# Design review: an antibody Fv against an iclR-type HTH protein

The target, a bacterial HTH iclR-type domain-containing protein or one domain of it: MSGCGSKELSGEHKQVLEALAKQGGPCGNKDIVEATGLDKKVVTSKITALKKKGLVDSPVRCKYGITEDGQAALKS

The starting Fv: VH: EVQLVQSGAEVKKPGASVKVSCKASGYTFTDYTMHWVRQAPGQGLEWIGYIALDDGRTTYRRKFQGRVTMTADTSTSTVYMELSSLRSEDTAVYYCARLDTESLAFDYWGQGTLVTVSS VL: DVQVTQSPSSLSASVGDRVTITCRSSQSFKDGKRGNYLSWYLHKPGKAPQLLIYEVSNRASGVPDRFSGSGSGTDFTLTISSLQPEDFATYYCQQYLNNLFTFGQGTKVEIK

This is the structural model for those sequences.
């Protein structure tokens, strides 16, 4: 909806972002599941939501990385 | 053979916009992201951002956010980068570069396009 | 956020010399499995940059074996074991980290 509405992160969204930030490189779903301990379907759902908010992007097909906006969201 | 061929040199006045093209051949265009990198005179290489060619998603370095727009025409395998509100410090050679999906390194580069911004 | 610093900024060398260029990142991957996306490029005026080394130590296709890369964490090195006339150029390291592609400022290798 609004670009300004991404200030608050749910616990699971934050866990996914933190895992991506810690890895430093693009991660597939399996890597994120292993890092967070979250269920695969939860990880998929959170990645989709984070991509829509511009906090995660996919520089390589089926692998995901945190964006500058995602890093800022973690620090706020 | 992979080739990236860019449009010719441009001379612009401050405040104008420039649009540089990069035509790709020799590989499946939509399998890769296309990046733009520039080099101002006497300076090093500076990454600008990329466009994902499977869905058109763009990511720009924050410094360029709001002034740069990247687009693509998949029917001609061509990527465009438009930079607006030009300043003298935007004078540079602009390169397109393909990101290799395994190494995350730029394995093929265009020949470069000189953009000169002067009064 | 991420800064990549090369050393030295320039050097003078003779054909046959061993040349070492270092690249230091302000941030490292402490426990990530994919943290070493560090590459090296050769760049000559009027030409496109040429990839030499990817993922710290892998030579790109067609790159002579006198070029080697090493390092880990925050510190990385490009070595040219015996400098040739065609090797006088500016060298850049580049790191991918967290969806950012960051180039070092460059190292100019000049003939003595």
């Amino acid at each position: 909806m609004s670009g300004c509405g991404s200030k608050e992160l749910s616990g699971e969204h934050k866990q996914v972002l933190e895992a991506l930030a810690k890895q430093g490189g693009p991660c597939g779903n399996k890597d994120i599941v292993e890092a967070t301990g979250l269920d695969k379907k939860v990880v998929t759902s959170k990645i989709t939501a984070l991509k829509k908010k511009g906090l995660v992007d996919s520089p390589v097909r089926c692998k995901y990385g945190i964006t500058e906006d995602g890093q800022a969201a973690l620090k706020s | 053979e992979v080739q990236l061929v860019q449009s010719g040199a441009e001379v612009k006045k401050p405040g104008a916009s420039v649009k540089v093209s990069c035509k790709a051949s020799g590989y499946t265009f939509t399998d890769y992201t296309m990046h733009w990198v520039r080099q101002a005179p006497g300076q090093g290489l500076e990454w600008i951002g990329y466009i994902a060619l499977d869905d058109g998603r763009t990511t720009y370095r924050r410094k360029f956010q709001g002034r740069v727009t990247m687009t693509a025409d998949t029917s001609t395998s061509t990527v465009y980068m438009e930079l607006s509100s030009l300043r003298s410090e935007d004078t540079a050679v602009y390169y397109c570069a393909r990101l290799d999906t395994e190494s995350l390194a730029f394995d093929y580069w265009g020949q470069g396009t000189l953009v000169t911004v002067s009064s | 956020d991420v800064q990549v610093t090369q050393s030295p900024s320039s050097l003078s060398a003779s054909v046959g010399d061993r040349v070492t260029i270092t690249c230091r990142s302000s941030q490292s991957f402490k426990d990530g499995k994919r943290g070493n996306y560090l590459s090296w490029y050769l760049h000559k005026p009027g030409k496109a940059p040429q990839l030499l080394i990817y993922e710290v130590s892998n030579r790109a296709s067609g790159v002579p074996d006198r070029f080697s890369g090493s390092g880990s964490g925050t510190d990385f090195t490009l070595t040219i074991s015996s400098l040739q006339p065609e090797d006088f150029a500016t060298y850049y390291c580049q790191q991918y980290l967290n969806n950012l592609f960051t180039f070092g400022q460059g190292t100019k290798v000049e003939i003595k």

The site is mostly loop. It takes in target residues G24 to C27, D57 to R61 and G65 to T67, along with helical residues A21 to Q23, D31, K51, E68, D69 and Q71. Binder residues are marked HC for the heavy chain or LC for the light chain. Numbering runs sequentially along each chain and follows no antibody scheme.

All structures and binding effects described here are computed, and none has been measured.

## N to Y at LC position 98

The binder bearing N to Y at LC position 98, in CDR-L3, is predicted to far outperform the starting design. The start cannot be placed reliably on the target, so there are no earlier contacts to compare. LC Y98 lies against target I66, T67, E68 and Q71, and forms a backbone-to-backbone hydrogen bond with E68.

The broad ring probably offers a packing surface that asparagine lacks, helping to seat the loop where the target enters a helix. This mutant becomes the running best.

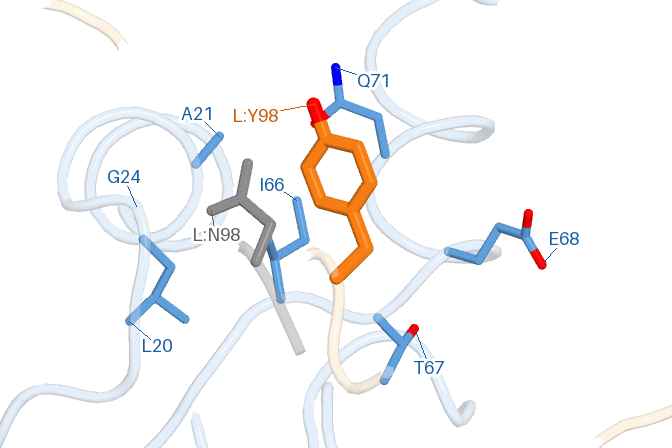
N to Y at LC position 98, with the old side chain gray, the new one orange, and target residues including I66, T67, E68 and Q71 blue. Only one of the repeated predictions is pictured each time, with dashes for its possible hydrogen bonds; only those that persist from model to model count as bonds in the text.

## N to R at LC position 99

My prediction is that N to R at LC position 99 greatly weakens binding. In CDR-L3, LC N99 touches target D57 and T67 and hydrogen-bonds to D57. Arginine keeps both neighbors but loses the bond and forms no salt bridge. LC Y98 gains a hydrogen bond to target Q71, while target E68 loses its backbone bond to LC Y98 and its contact with LC L100.

Despite its complementary charge, arginine seems too long for this spot. LC N99 stays.

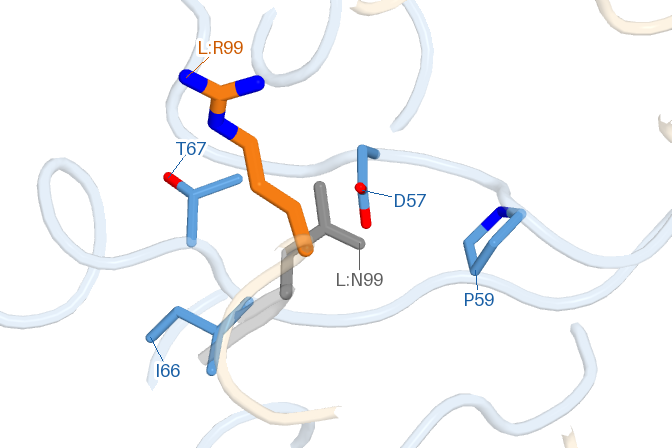
N to R at LC position 99, beside target D57, P59, I66 and T67.

## T to Q at HC position 59

Next to the running best, the mutant with T to Q at HC position 59 is predicted to bind worse. The CDR-H2 threonine hydrogen-bonds to target D57, whereas glutamine only grazes it. Glutamine can also donate hydrogen bonds, but its extra length probably puts the donor out of position. The mutation is dropped.

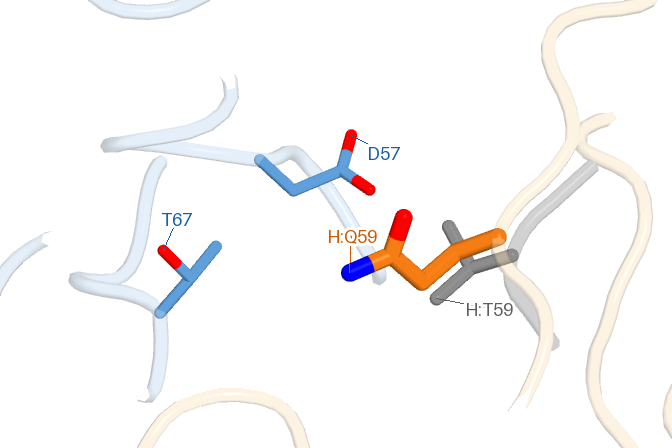
T to Q at HC position 59, with target D57 and T67.

## G to H at LC position 32

Grafting G to H at LC position 32 onto the running best improves its predicted grip on the target. Glycine at this CDR-L1 position makes no consistent contact. Histidine rests against target G24, and nearby LC R34 picks up contact with target C27.

A target glycine leaves its backbone accessible, and a flat ring plausibly covers it well. Replacing the binder's glycine may also steady the loop. The mutation is carried forward with LC Y98.

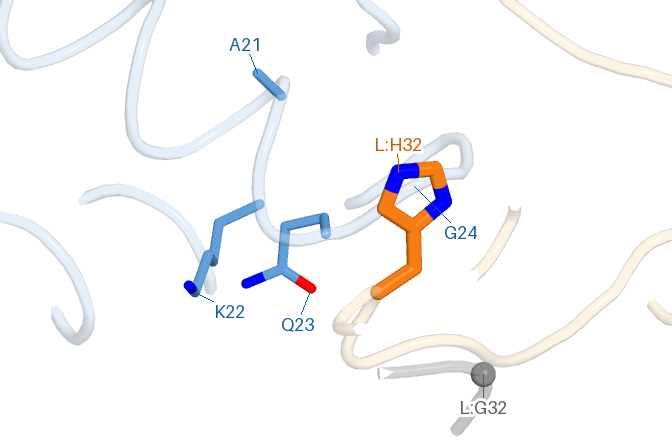
G to H at LC position 32 near target A21 to G24, with the old binder overlaid on the new pose.

## Y to M at LC position 96

The binder bearing Y to M at LC position 96 is predicted to fall far short of the running best. This CDR-L3 tyrosine spans target P26 and P59, while methionine reaches only P26. LC N99 gains contact with target P59 but loses its hydrogen bond to D57, and HC Y50 loses its bond to the target S58 backbone.

Aromatic rings pack well against proline, and a flexible methionine probably supports the surrounding interface less well. LC Y96 is retained.

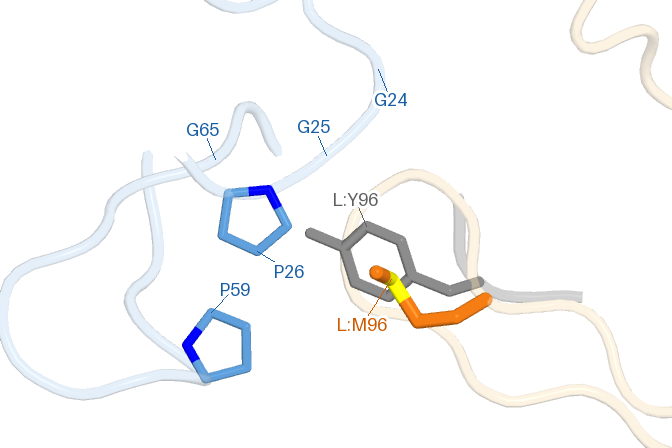
Y to M at LC position 96, among target residues including P26 and P59.

## L to V at HC position 104

I expect L to V at HC position 104 to weaken binding. The CDR-H3 leucine contacts target P26, and valine contacts both P26 and V60. HC Y50, HC R57 and LC Y37 gain packing against target D57, K51 and P26, respectively. However, target I66 loses its contact with LC Y98 and its backbone bond to LC N99, and the bond from HC Y50 to target S58 disappears.

The shorter side chain may shift the Fv at the expense of CDR-L3. Leucine stays.

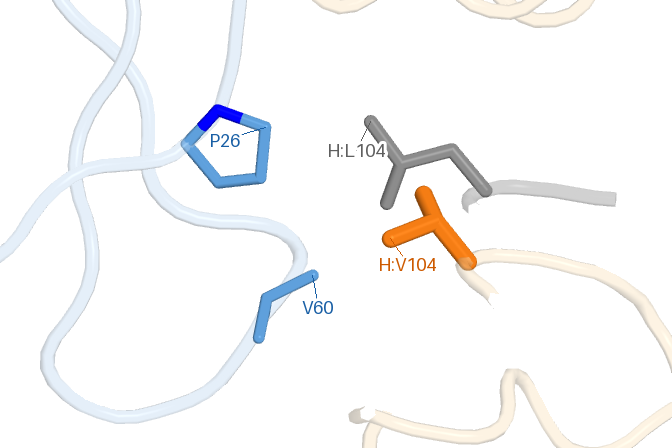
L to V at HC position 104, beside target P26 and V60.

## T to L at HC position 33

Compared with the running best, the mutant with T to L at HC position 33 binds far worse in the model. The CDR-H1 threonine both touches target P59 and hydrogen-bonds to its backbone. Leucine keeps only the packing. Also lost are the HC Y50 bond to target S58, HC D54 packing against target R61, and the salt bridge from framework residue HC R62 to target D69.

The missing hydroxyl and added bulk probably both contribute. HC T33 stays.

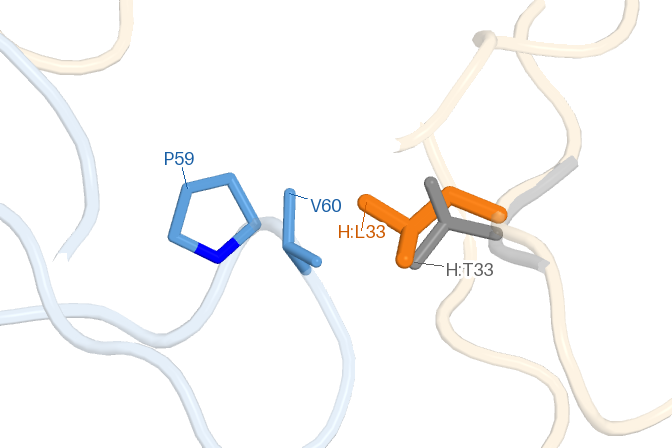
T to L at HC position 33, with target P59 and V60.

## D to E at HC position 31

Introducing D to E at HC position 31 leaves the running best's predicted grip about the same. The CDR-H1 aspartate forms a salt bridge with target R61, which glutamate hardly reaches. The HC Y50 bond to target S58 also goes.

Neither interaction appears essential, so losing that bond is a weak explanation for the earlier setbacks. The mutation is not adopted.

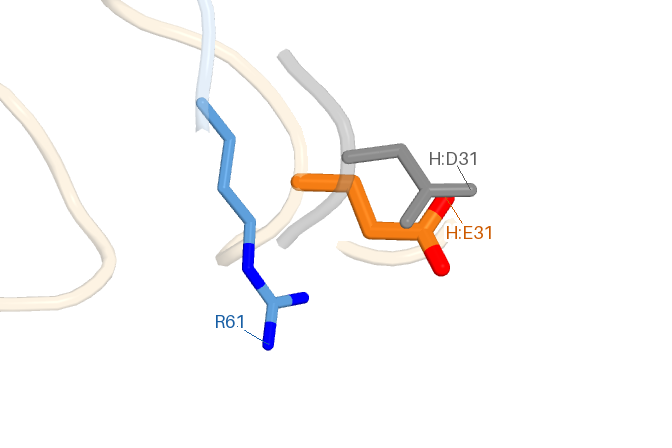
D to E at HC position 31, near target R61.

## F to I at LC position 101

The binder bearing F to I at LC position 101 is predicted to underperform the running best by a wide margin. The CDR-L3 phenylalanine sits against target P59, while isoleucine has no lasting contact with the target. Hydrophobicity alone seems insufficient without the ring's reach and flat face. The running best is unchanged.

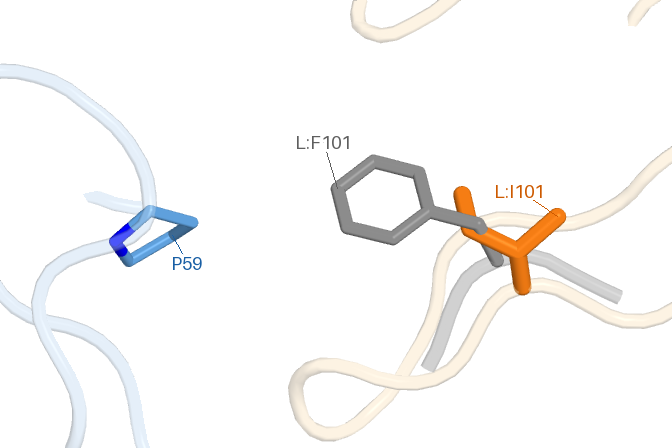
F to I at LC position 101, with target P59.

## R to Y at HC position 57

My prediction is that R to Y at HC position 57 weakens binding. The CDR-H2 arginine lies against target S58 and hydrogen-bonds to its backbone, despite sitting near the positive charge of target K51. Tyrosine instead contacts target K51 and D57.

The hold on target S58 is apparently worth more than relief from charge repulsion. Arginine is kept.

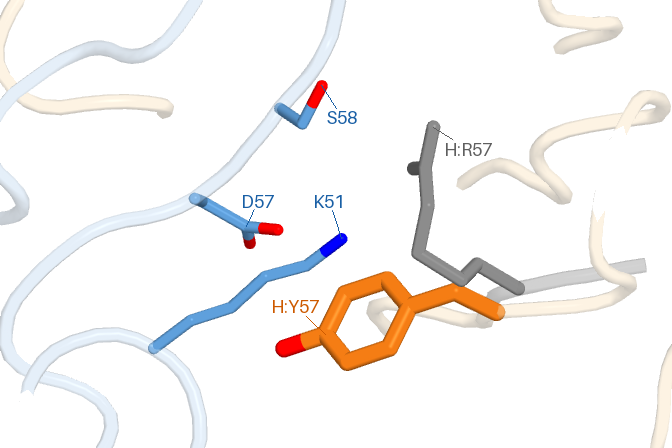
R to Y at HC position 57, beside target K51, D57 and S58.

## D to E at HC position 54

Next to the running best, the mutant with D to E at HC position 54 is expected to bind about equally well. Either acid at this CDR-H2 position touches target R61 and forms a salt bridge with it, though the mutant lacks the HC Y50 bond to target S58. The flexible arginine can probably accommodate the extra methylene. HC D54 remains.

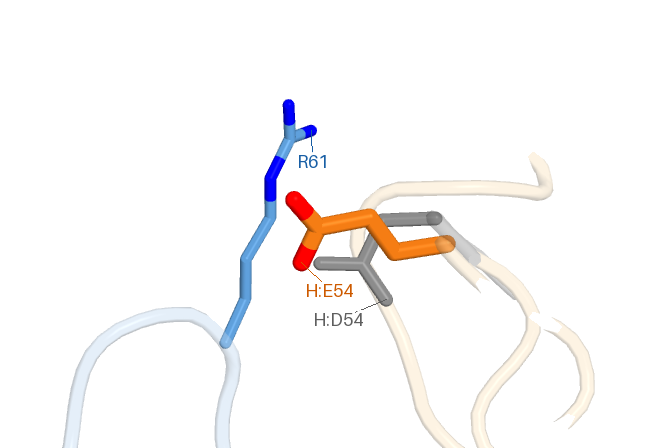
D to E at HC position 54, with target R61.

## F to Y at LC position 101

Grafting F to Y at LC position 101 onto the running best leaves its modelled grip essentially unchanged. Tyrosine only brushes target P59, where phenylalanine packs against it. The bonds from HC Y50 to target S58 and from LC N99 to target I66 are lost.

These contacts do not explain the even result, although the contrast with isoleucine suggests that a ring matters. The mutation is not carried forward.

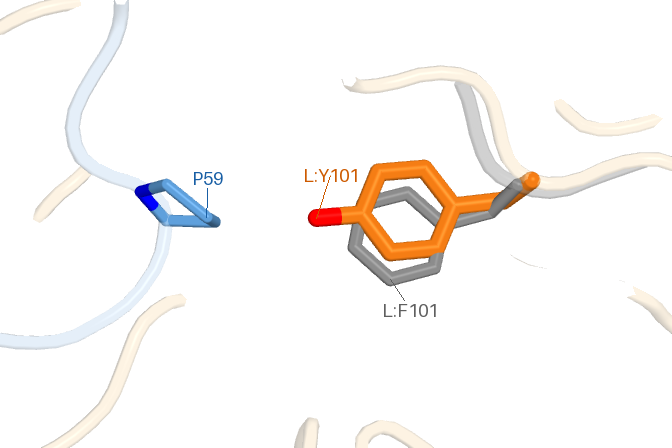
F to Y at LC position 101, near target P59.

## R to F at HC position 57

The binder bearing R to F at HC position 57 is predicted to underperform the running best. Like tyrosine, phenylalanine settles against target K51 and D57, giving up arginine's packing and hydrogen bond at S58. Both rings make the same trade, which suggests that a long, flexible donor suits this position. HC R57 stays.

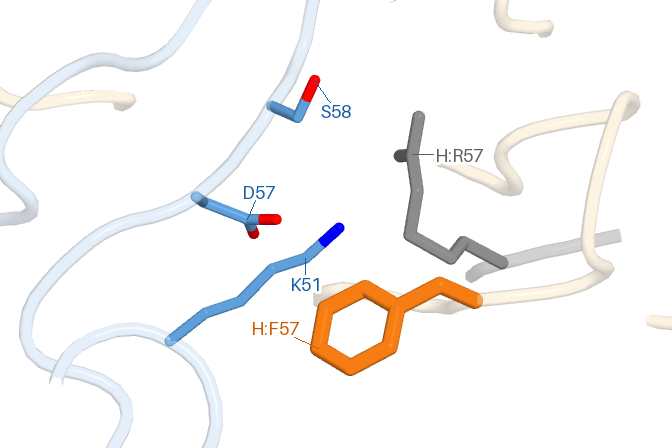
R to F at HC position 57, with target K51, D57 and S58.

## Y to N at LC position 98

I expect Y to N at LC position 98, which restores the starting residue, to weaken binding sharply. Tyrosine's contacts with target T67, E68 and Q71 vanish. Asparagine still touches target I66 but now packs and hydrogen-bonds at A21 and G24. LC H32 gains target K22 and Q23, and HC R62 gains a hydrogen bond with target E68. Meanwhile HC Y50, HC D54 and LC Y96 lose interactions with target S58, R61 and P59, respectively.

The Fv appears to slip into a poorer arrangement, even with LC H32 present. Tyrosine is retained.

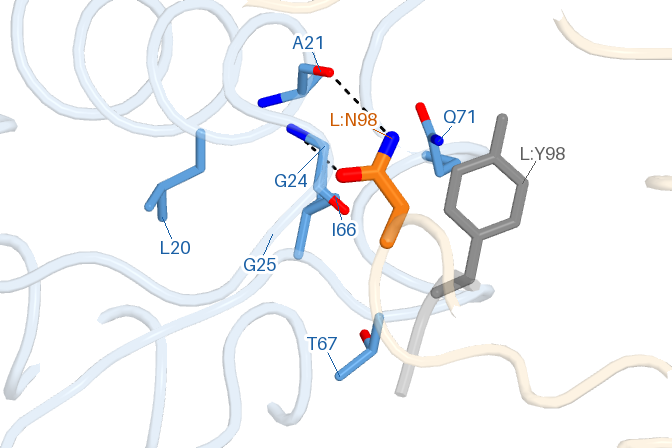
Y to N at LC position 98, among target residues including A21, G24, I66 and Q71.

## T to L at HC position 101

Against the running best, the mutant with T to L at HC position 101 is computed to bind worse. Both side chains contact target V60 from CDR-H3, and the only contact lost is between LC L100 and target E68. The larger leucine may nudge the Fv, but the contacts give no clear cause. Threonine stays.

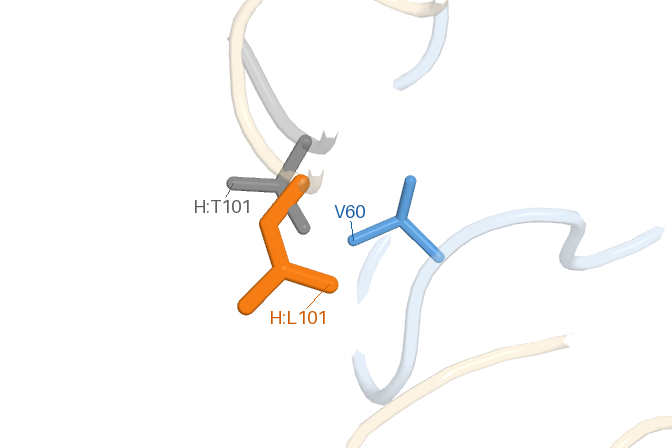
T to L at HC position 101, beside target V60.

## T to I at HC position 33

Adding T to I at HC position 33 to the running best greatly loosens its predicted grip. Isoleucine still touches target P59 but cannot make threonine's bond to its backbone. HC Y50 and LC F101 both come off that proline. At target S58, HC R57 gains a hydrogen bond while HC Y50 loses one.

Isoleucine shares threonine's branching yet fares like leucine, pointing to a need for the hydroxyl, the small size or both. The mutation is dropped.

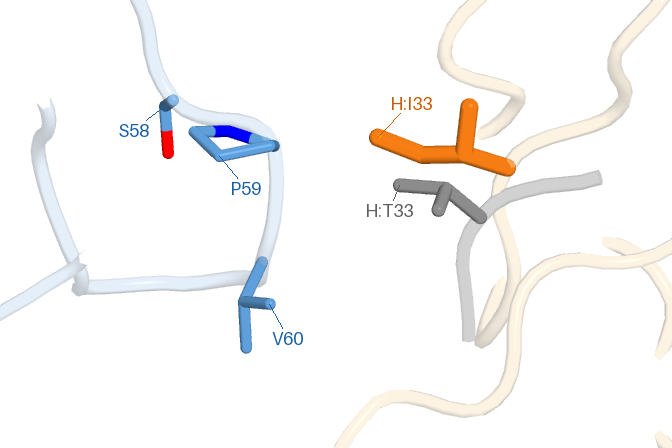
T to I at HC position 33, with target S58, P59 and V60.

## F to W at LC position 101

The binder bearing F to W at LC position 101 is predicted to outperform the running best. Both rings lie against target P59. No new contact appears, and the mutant loses the HC Y50 bond to target S58, LC Y96 contact with target P59 and LC Y98 contact with target T67.

The larger indole may cover the proline better, though the contacts alone do not account for the gain. This mutant becomes the running best.

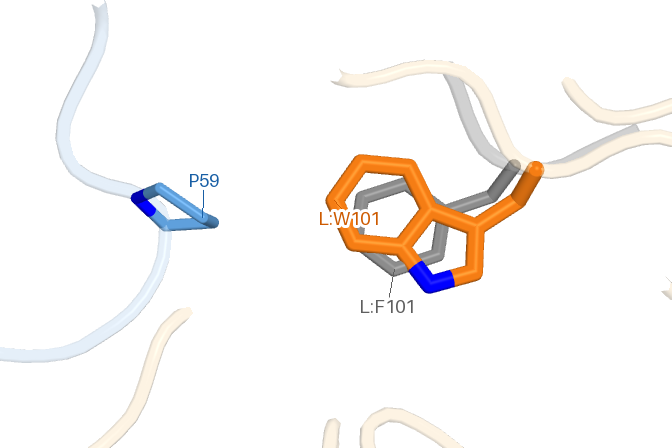
F to W at LC position 101, beside target P59.

## R to Q at LC position 34

My prediction is that R to Q at LC position 34 leaves binding about the same. Both CDR-L1 residues touch target Q23 and G25 and make the same kinds of hydrogen bond with Q23, including one between backbones. Glutamine gives up contact with target C27 and a salt bridge to target D31, but bonds to the backbone of target G25 and P26. The exchanges plausibly cancel, and arginine remains.

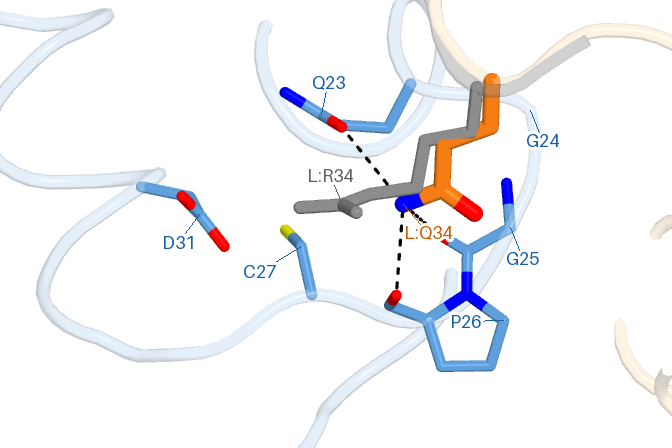
R to Q at LC position 34, with target Q23 to C27 and D31.

## The overall best design

The best design carries three LC mutations: G to H at position 32, N to Y at position 98 and F to W at position 101. It is predicted to bind far better than the start, with a confidently modelled interface.

Its sequence: VH: EVQLVQSGAEVKKPGASVKVSCKASGYTFTDYTMHWVRQAPGQGLEWIGYIALDDGRTTYRRKFQGRVTMTADTSTSTVYMELSSLRSEDTAVYYCARLDTESLAFDYWGQGTLVTVSS VL: DVQVTQSPSSLSASVGDRVTITCRSSQSFKDHKRGNYLSWYLHKPGKAPQLLIYEVSNRASGVPDRFSGSGSGTDFTLTISSLQPEDFATYYCQQYLYNLWTFGQGTKVEIK

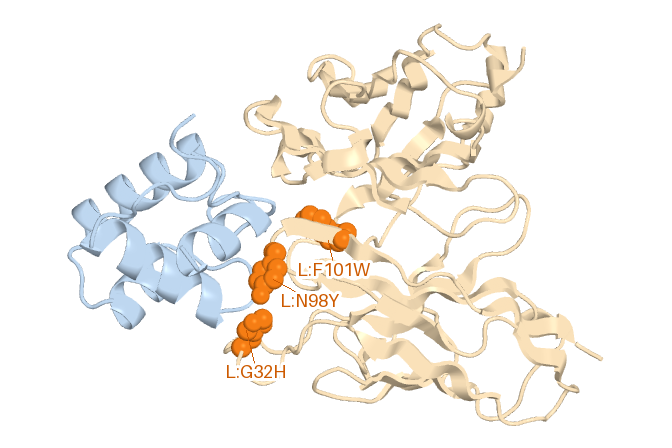
The final complex, with the target pale blue, the binder pale orange and the side chains that differ from the start as orange spheres.

## What this target wants from a binder

The predictions favor aromatic rings over the target's prolines and neighboring surface. They prefer tyrosine at LC 98 against target I66, E68 and Q71, tyrosine at LC 96 against target P26, and histidine at LC 32 over target G24. At LC 101, tryptophan is the best ring tried, joining HC T33, HC Y50 and HC L99 around target P59.

Along target D57 to P59, they favor well-placed hydrogen-bond donors: compact HC T33, HC T59 and LC N99, and the longer HC R57. In CDR-H3, HC T101 and HC L104 each beat the one alternative tried. There is more latitude at HC 31 and HC 54, where either acid serves near target R61, and at LC 34, where glutamine matches arginine.

The predictions argue against lengthening the compact donors or making them hydrophobic, putting a ring at HC 57, and removing the rings at LC 96, 98 or 101.